# Changing a nanobody one residue at a time against a DUF2203 protein

The target is a bacterial DUF2203 domain-containing protein, or possibly one domain of it.

Target sequence: MVIVVRDECRKVERVALDALNTAIAAKDSAYNERNQLIAFLARVLAGSGYTVGLGQHDPEDKEWEDDWRNIVYMELPSGQVSWHIHDSELDQFAWLPTYEKPWDGHDTPEKYRRLAKAGI

Starting nanobody, numbered sequentially along the chain: QVQLVESGGGLVQAGGSLRLSCAASGRTVSRHSMGWFRQAPGKEREFVAVVASKSGKTDYAHSVKGRFTISRDNAKNTVYLQMNSLKPEDTAVYYCAVLAIDTDDGLKIYWGQGTQVTVSS

This is the structural model for those sequences.
């Protein structure tokens, strides 16, 4: 009885731990792909003569956590696009110059509309 | 869907040259920006070269500038990476990539399977 109860508890704990590790791995893979996508796009646009730069969110604006205040900006003929970048991922963007203009108020649907219109 | 098949990798002595090819199917290479990335064991995948879809302009990682040349042949639906003056530090799996955008699916990268380049000293 005690041995059987311990085996069932360890089995449930192991299953829960495996599920957690799988979820962490899937999240890390998706996050890395997002950052590679943004970095690839930055190289494409900079290589095509578009303005690409690295800026920061106003530290007095509390909508963003302190370690997410970095922003990659890109200027397309169709308008500005941008993404927040975590502090831990800044090395991929260290080659970018400082971006001097403010965010123009675009949202995510408008961002993807602008990207599609530019024929990227 | 896009399928990308890299070829041309192999073993070469330092100072040698290789030409990598990336044959694309499912999408026309002239309509998409394409690039090369590489990954050495235990390291993150890193940018090597890009050619832009509209302008045809190219850009390179600092470590390969002047030694590597990206080009494409629209008639063969293929992008190339000419690698000259190879160094042991260039040893990696080289991946072709296509940047696609779709109003339904958003922004997406398609990767090839990779081709191994090994530069011996």
């Amino acid at each position: 009885m005690v041995i059987v109860v311990r085996d069932e508890c360890r089995k449930v704990e192991r299953v829960a731990l495996d599920a957690l590790n799988t979820a962490i791995a899937a999240k890390d893979s998706a996050y890395n792909e997002r950052n590679q996508l943004i970095a690839f796009l930055a190289r494409v646009l900079a290589g095509s003569g578009y303005t690409v730069g690295l800026g920061q969110h106003d530290p007095e604006d509390k909508e963003w956590e302190d370690d997410w205040r970095n922003i990659v900006y890109m200027e397309l003929p169709s308008g500005q696009v941008s993404w927040h970048i975590h502090d831990s991922e800044l090395d991929q963007f260290a080659w970018l110059p400082t971006y001097e203009k403010p965010w123009d108020g675009h949202d995510t649907p408008e961002k993807y509309r602008r990207l599609a219109k530019a024929g990227i | 869907q896009v399928q990308l098949v890299e070829s041309g990798g192999g073993l070469v002595q330092a100072g040698g040259s290789l030409r990598l090819s990336c044959a694309a199917s499912g999408r026309t290479v002239s309509r998409h920006s394409m690039g090369w990335f590489r990954q050495a064991p235990g390291k993150e995948r890193e940018f090597v070269a890009v050619v832009a879809s509209k302008s045809g302009k190219t850009d390179y990682a600092h470590s390969v500038k002047g030694r590597f040349t990206i080009s494409r042949d629209n008639a063969k639906n293929t992008v190339y990476l000419q690698m000259n003056s190879l160094k042991p530090e260039d040893t990696a799996v080289y991946y072709c990539a296509v940047l696609a955008i779709d109003t339904d699916d958003g922004l997406k990268i398609y990767w090839g399977q990779g081709t191994q380049v090994t530069v011996s000293s």

All structures and binding outcomes here are computational predictions, and none has been measured.

## CDR3 and CDR1 around target F40

The first step is I109L in the binder's CDR3. The starting design has no reliable pose, so I109 has no contacts to speak of. The variant outperforms it in silico and becomes the parent sequence, meaning the best design so far, on which the next change is made. L109 rests against target Q36, L37 and F40. Leucine branches farther from the backbone than isoleucine, which may suit this largely hydrophobic helical surface.

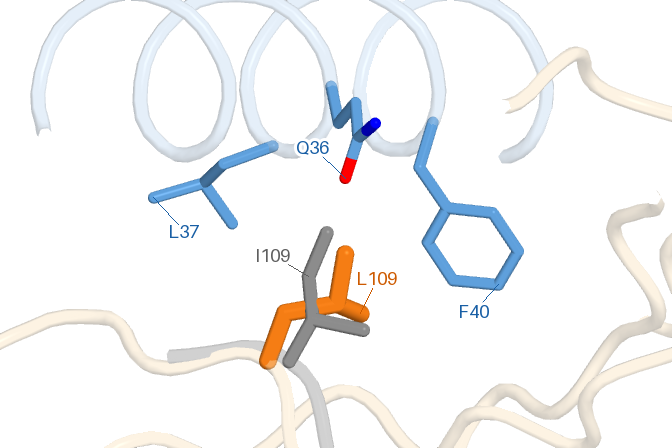
I109L beside target Q36, L37 and F40, with the old side chain in gray, the new one in orange and target residues in blue. These views use one predicted model apiece and draw its polar contacts as dashes; the text counts only contacts that most of the models share.

Next comes L99F, also in CDR3, replacing a leucine that lies against target F40. The modelled interaction gets weaker, and the leucine stays. The variant cannot be placed with confidence. Phenylalanine is still hydrophobic, so the likely problem is the bulk and rigidity of its ring.

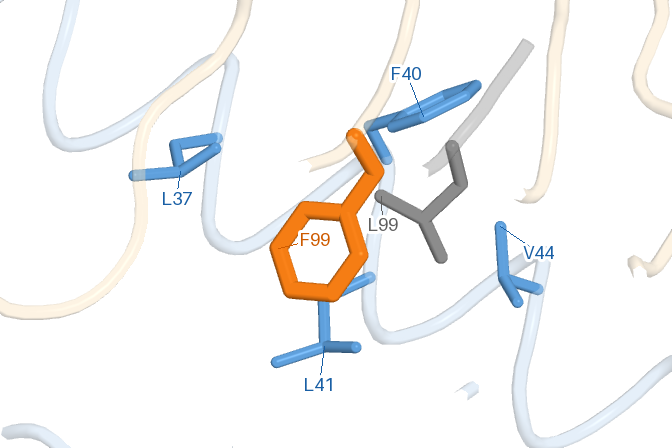
L99F near target L37, F40, L41 and V44.

In CDR1, G35D changes a glycine that only grazes target F40. This variant underperforms by a wide margin in silico and is dropped. No dependable pose remains. Glycine probably leaves room for the target's ring, whereas aspartate would push a charge into that nonpolar space.

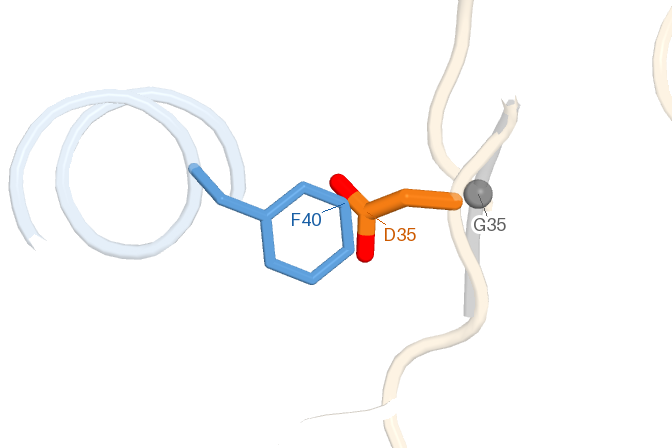
G35D laid onto the parent's pose, next to target F40.

## CDR2 along the target's helix and loop

S53P replaces a binder serine in light contact with target loop residues G119 and I120. The result is a weaker modelled interaction, so the serine is kept. The pose becomes uncertain. Proline removes both a hydroxyl and a backbone NH, and it may also bend CDR2 out of shape.

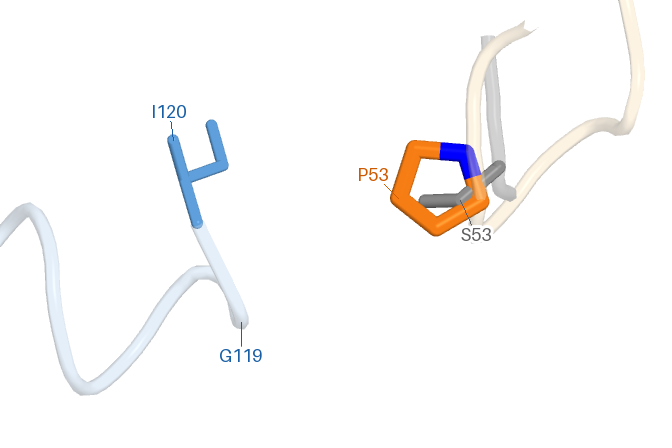
S53P beside target G119 and I120.

Binder D59 forms a salt bridge with target R43, and D59K reverses its charge. In silico, the variant underperforms heavily and is set aside. It has no trustworthy pose, plausibly because an attractive pair has become two positive charges facing each other.

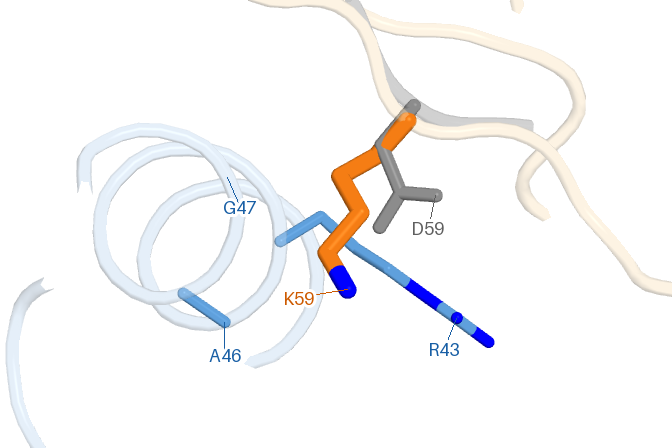
D59K with target R43, A46 and G47.

With K57N, the binder gives up a lysine that leans on target S48. The modelled interaction is essentially unchanged, and the parent sequence stays as it is. N57 hydrogen-bonds to the backbone of target G47, while binder K54 gains contact with target G119. The new contacts seem to roughly balance the old one, suggesting that position 57 does not depend on a positive charge.

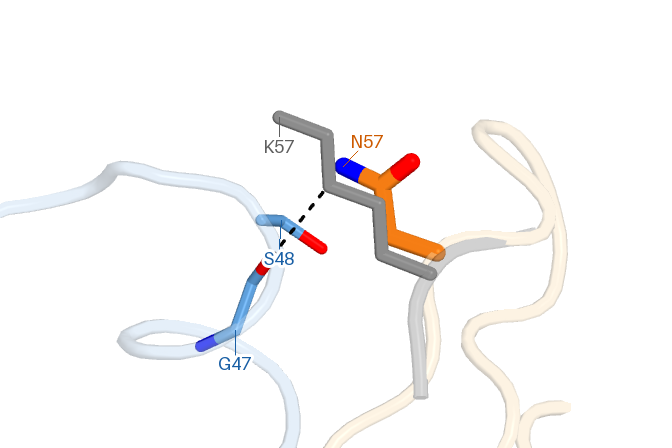
K57N next to target G47 and S48.

## CDR3 and the hydrophobic patch between helices

L107P changes a CDR3 leucine that sits against target L37, Y112 and L115. The variant strongly outperforms the parent sequence in silico and takes its place, so I109L and L107P are both carried forward.

P107 keeps those partners and also reaches target L41. Elsewhere, binder S33 gains a hydrogen bond to the backbone of target I120, binder F37 meets target Q36, and binder E44 hydrogen-bonds to target N32. Proline is compact and restricts the backbone, so it may hold CDR3 in a shape that lets the whole nanobody seat more closely.

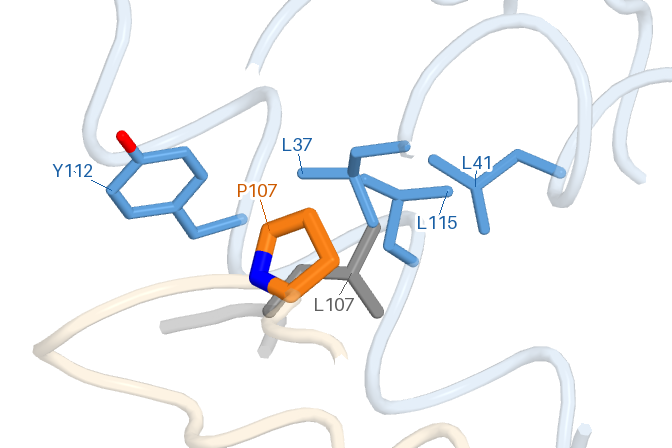
L107P among target L37, L41, Y112 and L115.

L99V shortens the binder leucine that now touches target F40, L41 and I120. The modelled interaction gets much weaker, and the change is discarded. V99 still meets F40 and L41 but falls short of I120. Binder L109 picks up target Q36, yet the contacts that binder S33, F37 and E44 gained in the previous step all disappear. With phenylalanine apparently too bulky and valine too short, this site seems to select for shape as well as hydrophobicity.

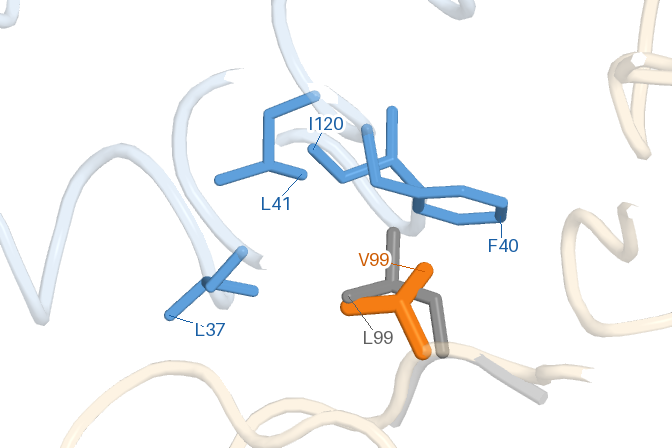
L99V with target L37, F40, L41 and I120.

## CDR1 against the target helix

G35R puts a long, positive side chain where the binder's glycine brushes target F40. It underperforms severely in silico, so the glycine remains. As with aspartate, no convincing pose emerges. Since both charges fare badly, a lack of room is a likelier explanation than the sign of the charge.

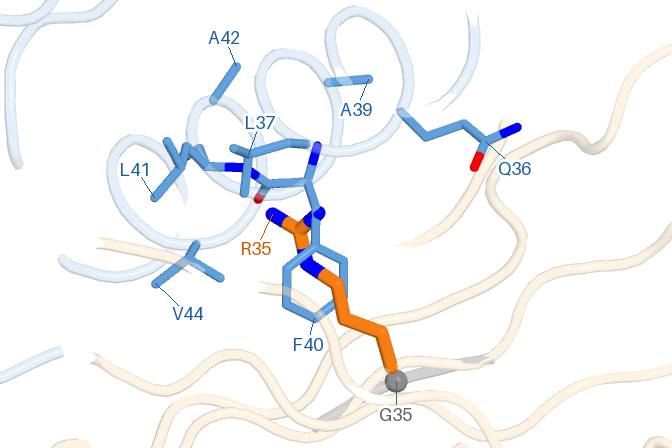
G35R laid onto the parent's pose, near target F40 and neighbors including Q36, L37 and V44.

Binder S33 lies against target V44 and hydrogen-bonds to the backbone of target I120. After S33K, the modelled interaction is far weaker, and the parent sequence is retained. The variant's placement is unreliable. Lysine is probably too long to preserve that close hydrogen bond, and its charge would sit among mostly nonpolar groups.

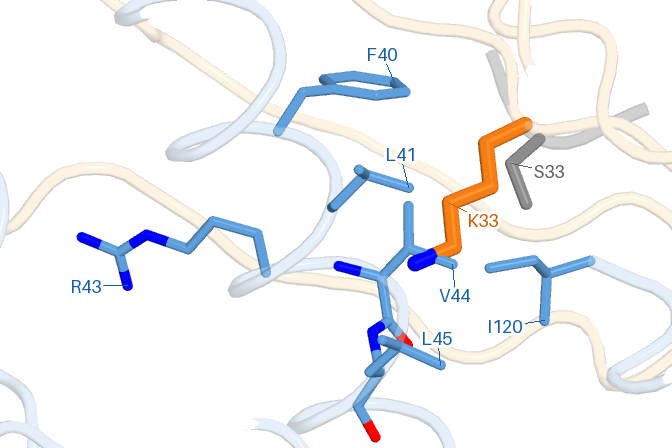
S33K laid onto the parent's pose, with target residues including F40, V44 and I120.

## Contacts at target Y112 and F40

Back in CDR3, G106I replaces a glycine that skims target Y112. The variant underperforms in silico and is not kept. I106 does settle against Y112, while binder D105 gains target A116 and binder L109 gains target Q36. However, binder S33 loses its hydrogen bond to target I120, binder F47 leaves target F40, and binder P107 leaves target L41. A branched residue just before the proline may reshape the loop, improving local packing at the expense of the wider fit.

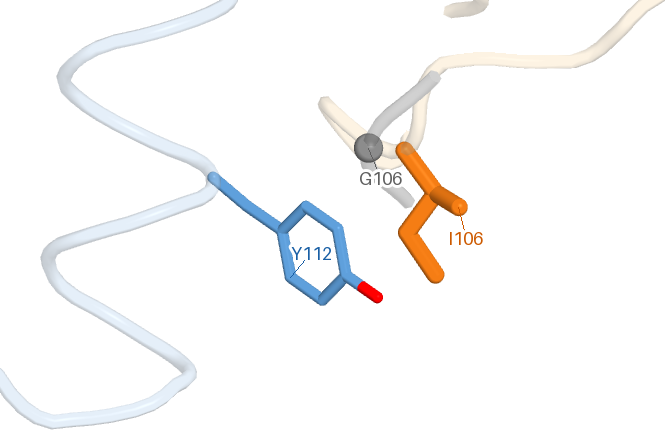
G106I beside target Y112.

G35S adds a small polar side chain at the CDR1 glycine that lightly touches target F40. The modelled interaction weakens sharply, and glycine is kept again. This time there is a pose to inspect: S35 presses on F40 and binder L109 gains target Q36, but binder F47 loses its contact with F40. Even a serine seems to disturb the way the ring nests into the nanobody, which fits the crowding inferred for aspartate and arginine.

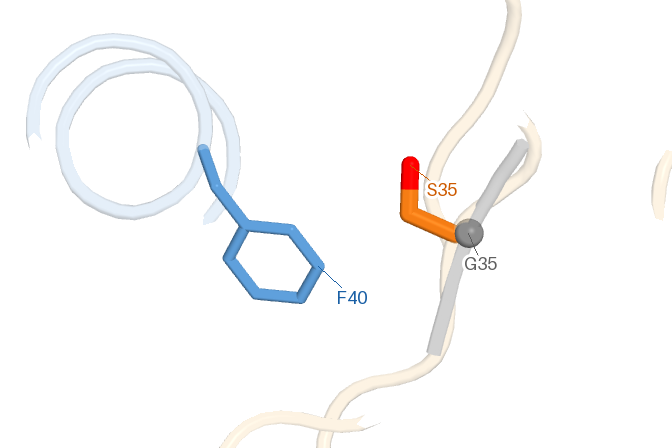
G35S next to target F40.

## CDR3 and the target's nearby helices

D105Y swaps a CDR3 aspartate, in marginal contact with target Y112, for an aromatic residue. Here the modelled interaction gets stronger, and the variant becomes the parent sequence, adding D105Y to I109L and L107P. Y105 still only grazes Y112, so its own contacts do not explain the gain. Binder framework residue W111 acquires a hydrogen bond to target E33, hinting at an indirect adjustment of the pose.

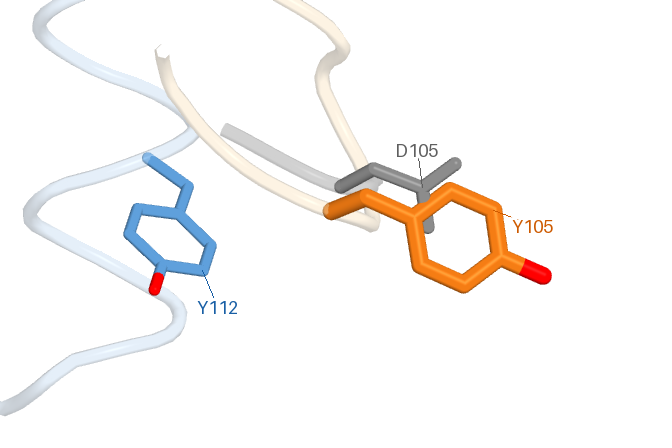
D105Y beside target Y112.

T103S removes a methyl group from a binder threonine at the fringe of target Y112, R113 and A116. The variant performs about the same in silico and is not adopted. S103 keeps the same faint contacts, so the methyl appears to matter little. Binder S33 loses contact with target F40, and the hydrogen bond from binder W111 to target E33 goes too. That is a reason to doubt that this bond alone accounts for the previous step's gain.

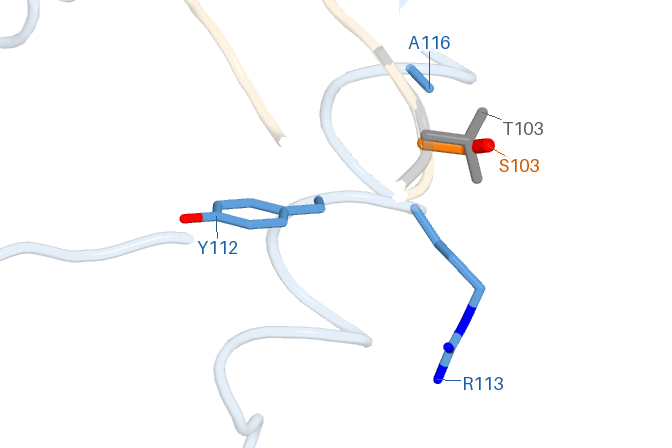
T103S near target Y112, R113 and A116.

L99R introduces a charge at the binder leucine nestled against target F40, L41 and I120. In silico it underperforms drastically, leaving the parent sequence unchanged. No credible pose is found. Arginine is longer than leucine and costly to bury, so it probably mismatches this site in both shape and chemistry.

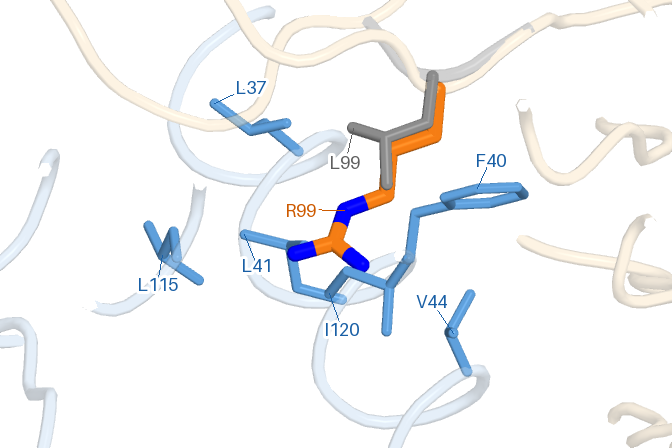
L99R laid onto the parent's pose, with target residues including F40, L41 and I120.

## What this target wants from a binder

The best design carries I109L, L107P and D105Y. It far outperforms the starting nanobody in silico, and its interface is predicted with confidence.

Final sequence: QVQLVESGGGLVQAGGSLRLSCAASGRTVSRHSMGWFRQAPGKEREFVAVVASKSGKTDYAHSVKGRFTISRDNAKNTVYLQMNSLKPEDTAVYYCAVLAIDTDYGPKLYWGQGTQVTVSS

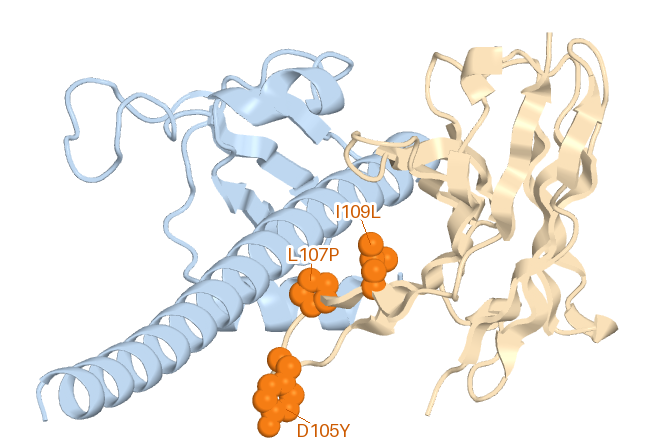
The whole final complex, with the target in pale blue, the binder in pale orange and the side chains that differ from the start as orange spheres.

The predictions favor a closely fitted hydrophobic center around target L37, F40 and L41, extending to Y112, L115 and I120. On the binder, that means leucine at 99 and 109 and proline at 107. Binder F37, F47 and V50 also surround target F40, and binder I101 covers target L115, A116 and I120, although these positions were not varied. Binder position 35 does best as glycine, apparently to leave F40 room.

Around that center, the models favor small, well-placed polar groups: binder S33 and S53 hydrogen-bonding to the backbone of target I120 and G119, and binder D59 pairing with target R43. Tyrosine is preferred to aspartate at binder 105, for reasons the contacts leave unclear. Binder positions 57 and 103 tolerate the polar replacements tried.

The changes predicted to hurt are added side chains at binder 35, a bulkier, shorter or charged residue at 99, lysine at 33 or 59, proline at 53 and isoleucine at 106. As G35S and G106I show, a new local contact can come with a weaker modelled interaction, so check what the rest of the interface loses.